# Varying an antibody against a bacterial His repressor

The starting design is an antibody Fv of 230 residues, and how it sits on its target, a bacterial His repressor, cannot be modelled with confidence.

Target sequence: MKQREDAARGAQARDGLARVLAALADPASVDAFLDDLCTPAEIEALADRWSVVPLLAEGMSYRQIHDETGVSVTTVGRIARCLDAGAGGYRAALEHRDEHPAGLPTA

Starting design: VH: QVQLVQSGAEVKKPGASVKVSCKASGYTADYLPIEWVRQAPRQGLEWMGEINLNDGDKRLNQKFKDRVTMTRDTSTSTVYMELSSLRSEDTAVYYCARENAETNGYYWGQGTLVTVSS VL: DIVMTQTPLSLSVTPGQPASISCRSSQSLLDSEGDNGLYWYLHKPGQPPQLLIYEASNRVSGVPDRFSGSGSGTDFTLKISRVEAEDVGVYYCMQEDNDGKTFGGGTKVEIK

Nothing was assayed: all structures and effects on binding are computed predictions.

Each design is compared with the parent, the best design so far, and its changes are carried forward only where stated. Antibody residues are labelled heavy-chain or light-chain and numbered sequentially along each chain.

## The heavy-chain loops and light-chain CDR-L1

Q: Claim: changing heavy-chain Tyr31 to Leu and light-chain Glu33 to Ala leaves predicted binding about equal. True or false?

A: False; this design is predicted to bind worse. Neither it nor the parent can be placed reliably, so contacts offer no explanation.

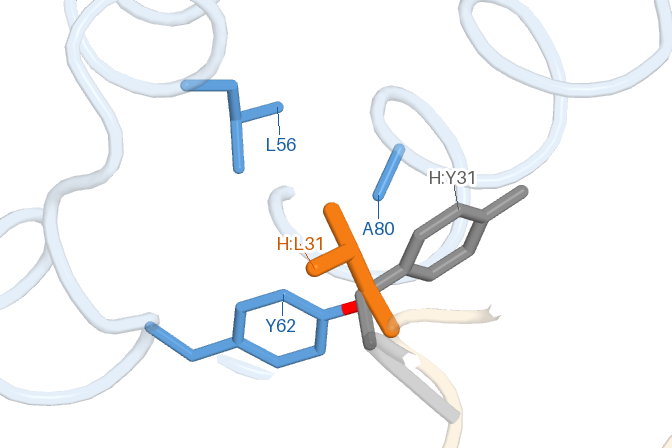
Heavy-chain Tyr31 (gray) to Leu (orange), with the old binder laid onto the new pose, beside target Leu56, Tyr62 and Ala80 (blue). These views use one predicted model apiece and draw its polar contacts as dashes; some don't hold up in repeat predictions, and the text doesn't count them.

Q: Does changing heavy-chain Glu99 to Phe make the modelled association less stable?

A: No, predicted stability is about the same. An aromatic ring replaces an acid in CDR-H3, but the antibody's placement remains uncertain.

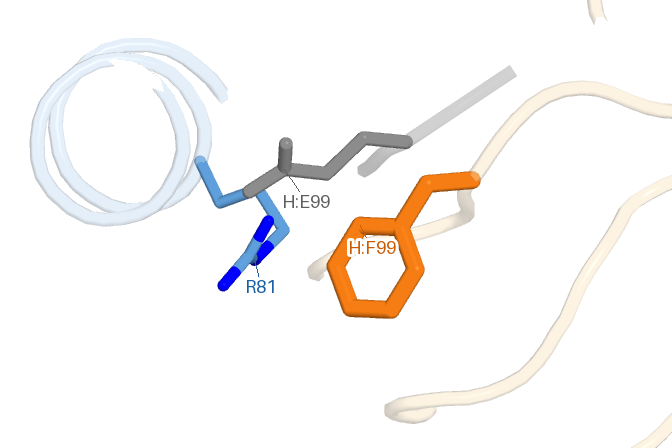
Heavy-chain Glu99 to Phe near target Arg81, with the old binder laid onto the new pose.

Q: Does changing heavy-chain Asp30 to Asn give a stronger predicted binder?

A: Yes, it is predicted stronger and becomes the parent. The antibody now has a definable position, with Asn30 just grazing target Gly59. So faint a contact explains little; removing a negative charge from CDR-H1 may matter more.

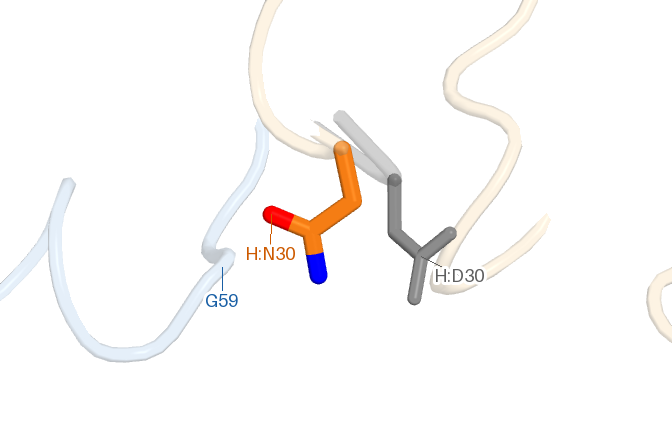
Heavy-chain Asp30 to Asn beside target Gly59.

Q: Claim: with heavy-chain Asn52 changed to Gln, the design and parent bind about equally in the model. True or false?

A: False; predicted binding is worse. Either amide rests against target Ser61, but contacts shift elsewhere. Some form, while heavy-chain Tyr31 leaves target Leu56 and light-chain Glu33 stops packing against target Ala45 and Arg49. The longer side chain may nudge the whole antibody.

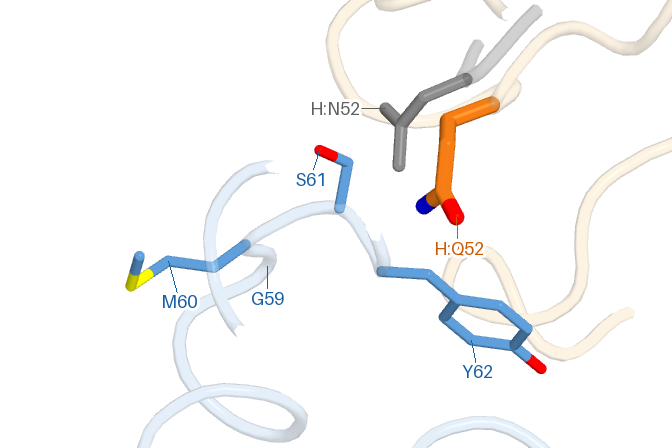
Heavy-chain Asn52 to Gln beside target Gly59, Ser61 and Tyr62.

## The light-chain loops and their heavy-chain partners

Q: Does changing light-chain Asn98 to Met destabilize the modelled complex?

A: Yes, it is predicted to be less stable. Asn98 lies against target His66 and Val73, hydrogen bonding to the former and to the latter's backbone. Methionine lacks the amide for those bonds, which may be why the pose becomes uncertain.

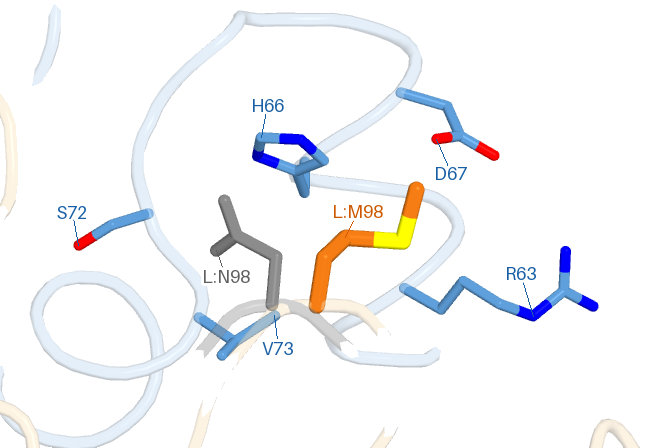
Light-chain Asn98 to Met near target His66, Ser72 and Val73.

Q: Is a design changing heavy-chain Leu32 to Ile and light-chain Asp35 to Tyr a stronger predicted binder?

A: Yes, it is modelled as stronger, and both changes enter the parent. Leu32 only brushed target Tyr62, Ala80 and Asp84, whereas Ile settles against Asp84. Tyr35 gives up aspartate's salt bridge to target Arg78 and hydrogen bond to target Thr75, but still lies against Arg78 and now hydrogen bonds to it. A closer fit may outweigh the lost charge pair, though neither change can be credited alone.

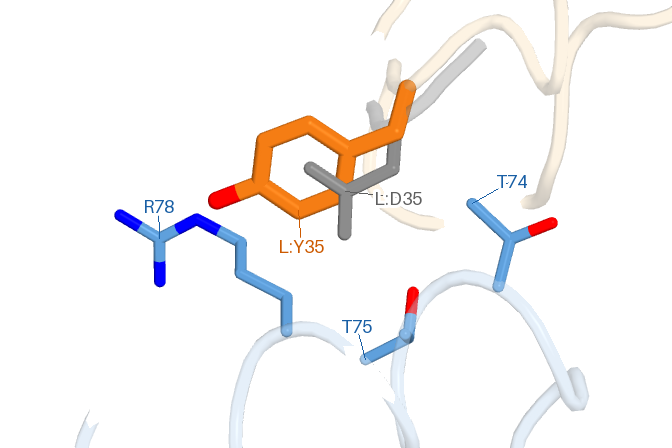
Light-chain Asp35 to Tyr beside target Thr74, Thr75 and Arg78.

Q: Claim: changing heavy-chain Asn54 to His and heavy-chain Arg59 to Tyr leaves computed binding about equal. True or false?

A: False; computed binding is worse. His54 still touches target Gly59 but loses asparagine's hydrogen bond to its backbone. Tyr59 keeps the contact with target Arg63 and bonds to the backbone of target Gln64, and Arg63 gains salt bridges elsewhere. The lost bond may outweigh these gains, but the changes cannot be separated.

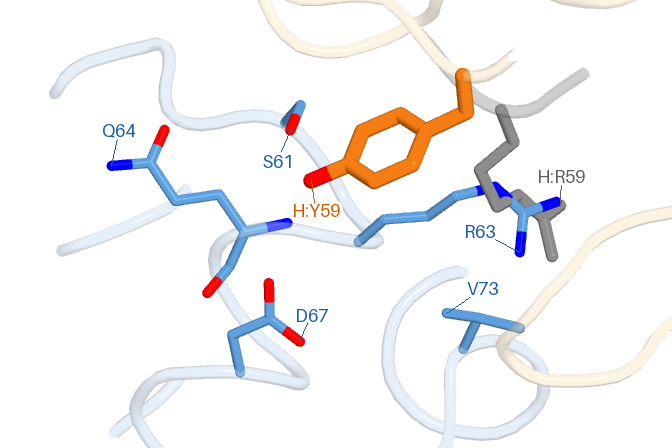
Heavy-chain Arg59 to Tyr near target Arg63 and Gln64.

Q: Does changing light-chain Glu33 to Val and light-chain Glu55 to Gly make the predicted association less stable?

A: Yes, far less stable in the model. Glu33 formed a salt bridge with target Arg49, and Glu55 with target Arg81. Valine only skims the surface, and glycine makes no lasting contact. Removing the acidic partners of both arginines is a likely cause.

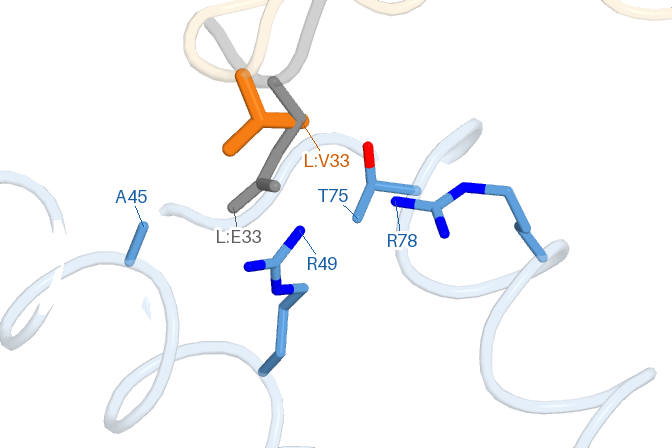
Light-chain Glu33 to Val near target Ala45, Arg49, Thr75 and Arg78.

## Around heavy-chain CDR-H1

Q: Does changing heavy-chain Tyr31 to Trp and heavy-chain Arg59 to Gln give a stronger predicted binder?

A: No, it is predicted weaker. Like tyrosine, Trp31 lies against target Leu56, Ala80, Leu83 and Asp84, but its hydrogen bond moves from the backbone of Asp84 to that of Ala80. Gln59 scarcely reaches target Arg63, against which arginine rested. Either difference could be responsible.

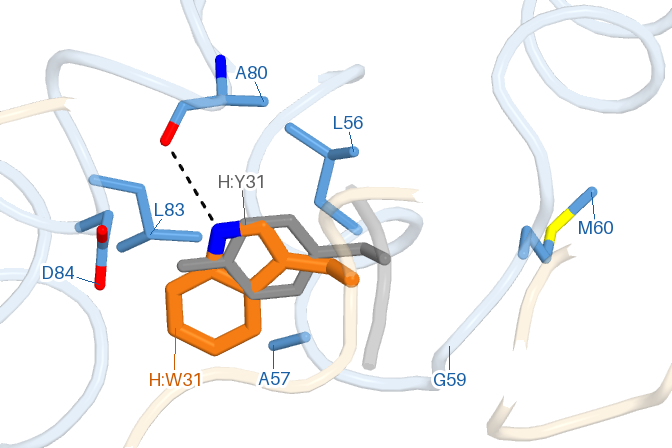
Heavy-chain Tyr31 to Trp among target Leu56, Ala80, Leu83 and Asp84.

Q: Claim: a design changing heavy-chain Ala29 to Leu and light-chain Asn98 to Asp roughly matches the parent's predicted binding. True or false?

A: False; it is expected to bind worse. Leu29 touches target Asp84, as alanine did. Asp98 keeps asparagine's contacts, adds a hydrogen bond to target His66 and reaches target Ser72. However, light-chain Asp31 loses its hydrogen bonds to target Ser72 and Thr75, perhaps because the new acid repels it.

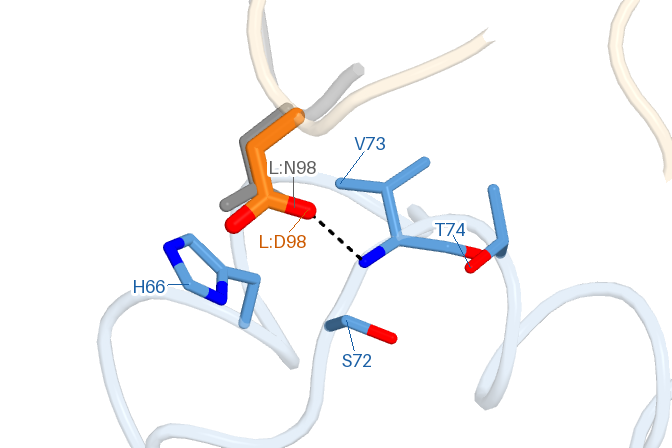
Light-chain Asn98 to Asp beside target His66, Ser72 and Val73.

Q: Does changing heavy-chain Pro33 to Leu and light-chain Glu33 to Trp destabilize the modelled association?

A: Yes, predicted stability falls sharply. In the parent, the proline sits against target Tyr62 and the glutamate pairs with target Arg49. With both replaced by bulkier residues, no reliable pose emerges, and the blame cannot be divided.

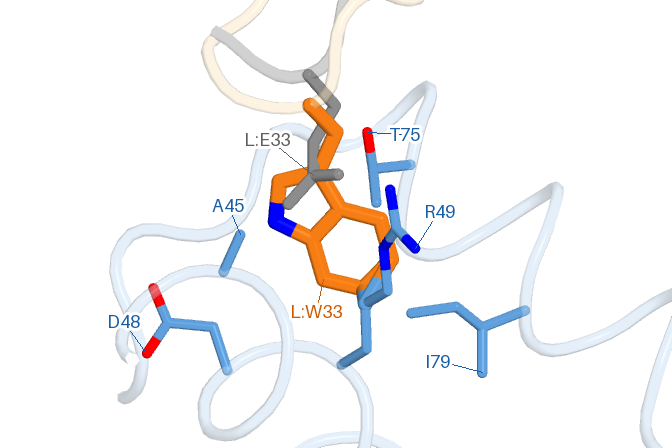
Light-chain Glu33 to Trp near target Ala45, Arg49 and Thr75.

## The target's helices, from Tyr62 to Asp84

Q: Does changing heavy-chain Asn104 to Tyr strengthen predicted binding?

A: No, predicted binding weakens. This CDR-H3 asparagine hydrogen bonds to target Arg81, whereas tyrosine merely leans on it. A small polar group seems to suit the site better than a ring.

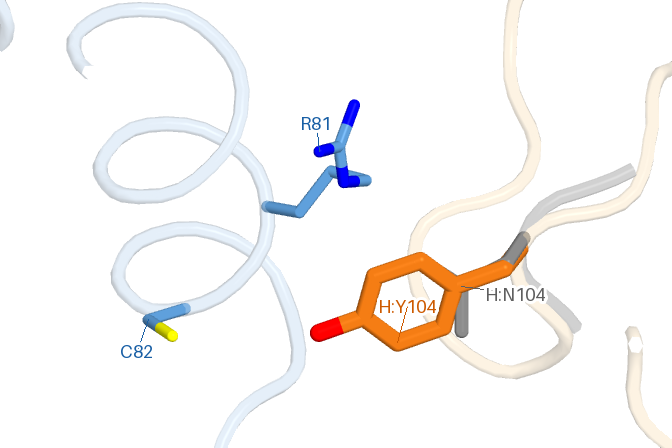
Heavy-chain Asn104 to Tyr beside target Arg81 and Cys82.

Q: Claim: changing heavy-chain Ile32 to Lys and light-chain Glu96 to Phe leaves modelled binding about equal. True or false?

A: False; modelled binding is far worse. Lys32 gains a salt bridge to target Asp84 and a hydrogen bond to target Tyr62, and Phe96 meets target Val73. Yet heavy-chain Pro33 loses Tyr62, and heavy-chain Tyr31 shifts away from target Leu83 and the Asp84 backbone. The new contacts may not repay the disturbance to their neighbours.

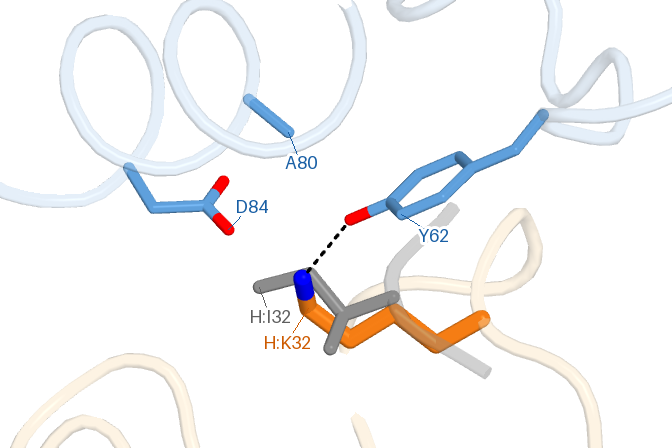
Heavy-chain Ile32 to Lys among target Tyr62, Ala80 and Asp84.

Q: Does changing heavy-chain Arg59 to His and light-chain Glu55 to Ala make the computed complex less stable?

A: Yes, it is predicted to be less stable. His59 hydrogen bonds to target Arg63, but Ala55 cannot keep glutamate's salt bridge to target Arg81. That loss is a plausible cause, although the histidine may contribute.

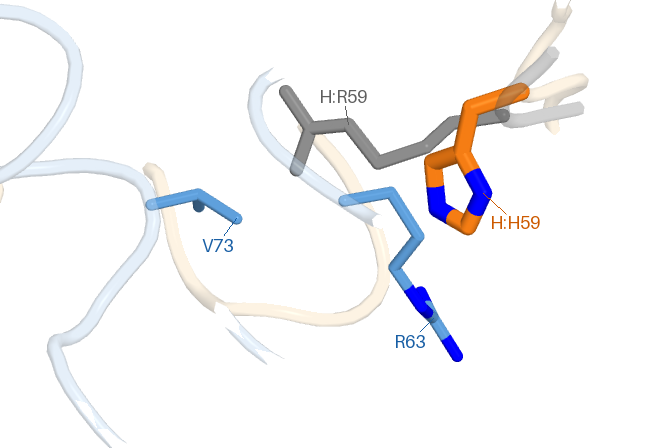
Heavy-chain Arg59 to His near target Arg63 and Val73.

Q: Does changing heavy-chain Pro33 to Ile give a stronger predicted binder?

A: No, it is predicted far weaker. The parent's proline rests against target Tyr62, and with isoleucine the antibody can no longer be placed confidently. This single change echoes the earlier leucine design, suggesting that proline's compact ring or backbone constraint matters more than hydrophobicity.

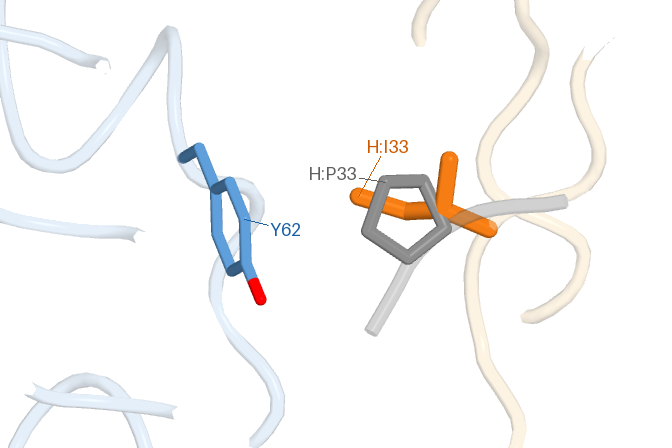
Heavy-chain Pro33 to Ile beside target Tyr62.

Q: Claim: changing heavy-chain Asn100 to Ser and light-chain Asn98 to Asp leaves predicted binding about equal. True or false?

A: False; it is predicted to worsen. Neither residue at heavy-chain position 100 holds a target contact. Asp98 trades target His66 for Ser72, and light-chain Asp31 again loses its hydrogen bond to that serine. The repetition hints that the extra acid is unwelcome, but neither design isolates it.

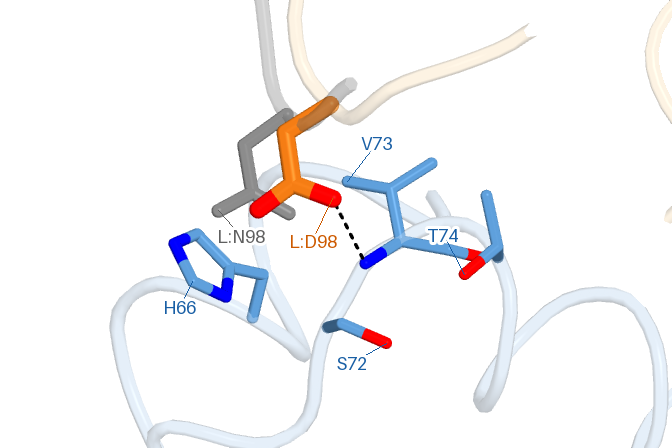
Light-chain Asn98 to Asp near target His66, Ser72, Val73 and Thr74.

Q: Does changing heavy-chain Asn104 to Trp make the modelled association less stable?

A: Yes, predicted stability drops. Tryptophan lies across target Arg78 and Arg81 without asparagine's hydrogen bond, and light-chain Glu55 switches its salt bridge from Arg81 to Arg78. As with tyrosine, a large ring may crowd these arginines.

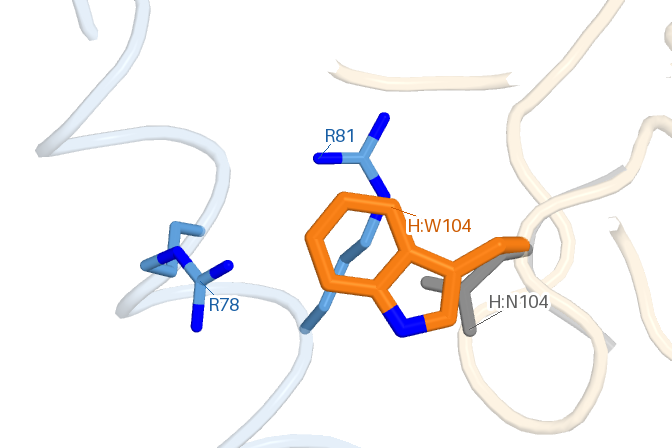
Heavy-chain Asn104 to Trp beside target Arg78 and Arg81.

Q: Does changing light-chain Gly37 to Asn give a stronger predicted binder?

A: Yes, it is predicted stronger, and the change is kept. Glycine hardly reached target Thr74; asparagine fits against it and hydrogen bonds to target Arg78. Light-chain Asp31 and Glu55 also gain salt bridges to Arg78. This network apparently outweighs the hydrogen bonds lost from heavy-chain Asn104 to target Arg81 and from light-chain Asp31 to target Ser72.

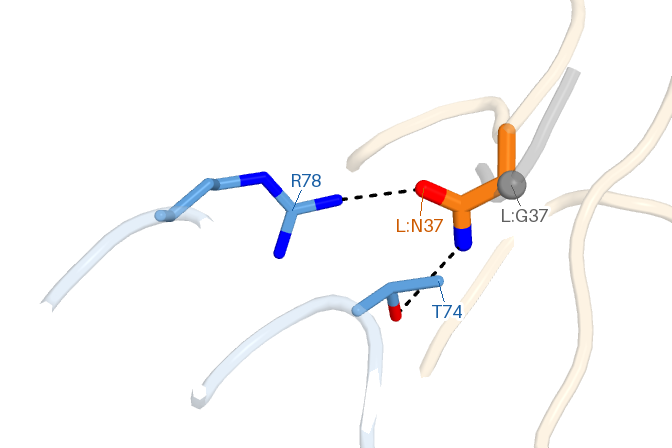
Light-chain Gly37 to Asn beside target Thr74 and Arg78.

## The whole interface

The best design combines heavy-chain Asp30 to Asn and Leu32 to Ile with light-chain Asp35 to Tyr and Gly37 to Asn. It is predicted to bind far better than the start, and its interface is modelled with moderate confidence.

Final design: VH: QVQLVQSGAEVKKPGASVKVSCKASGYTANYIPIEWVRQAPRQGLEWMGEINLNDGDKRLNQKFKDRVTMTRDTSTSTVYMELSSLRSEDTAVYYCARENAETNGYYWGQGTLVTVSS VL: DIVMTQTPLSLSVTPGQPASISCRSSQSLLDSEGYNNLYWYLHKPGQPPQLLIYEASNRVSGVPDRFSGSGSGTDFTLKISRVEAEDVGVYYCMQEDNDGKTFGGGTKVEIK

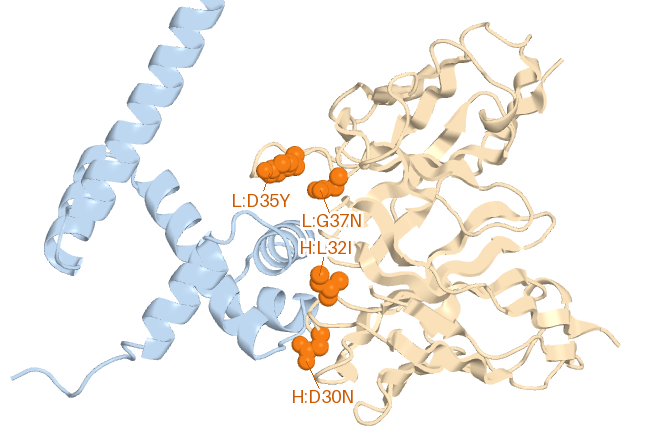
The final complex, with the target pale blue, the binder pale orange and side chains that differ from the start as orange spheres.

The predictions favor acids facing the target's arginines: light-chain Glu33 at Arg49, light-chain Asp31 at Arg78, and light-chain Glu55 between Arg78 and Arg81. The ring of light-chain Tyr35 and the amide of light-chain Asn37 also attend Arg78. Heavy-chain Asp57, Arg98 and Glu99 pair with target Arg63, Asp84 and Arg81 respectively, though their individual worth is unestablished.

In the heavy chain, the predictions favor neutral Asn30, aromatic Tyr31 on target Leu56, Ala80 and Leu83, branched Ile32 against target Asp84, and especially Pro33 against target Tyr62. Short amides suit the exposed target backbone, with heavy-chain Asn52 and Asn54 at Gly59 and light-chain Asn98 at Val73.

They disfavor enlarging those amides, replacing that proline, putting large rings at heavy-chain position 104 and, judging from paired changes, removing the acids at light-chain positions 33 and 55.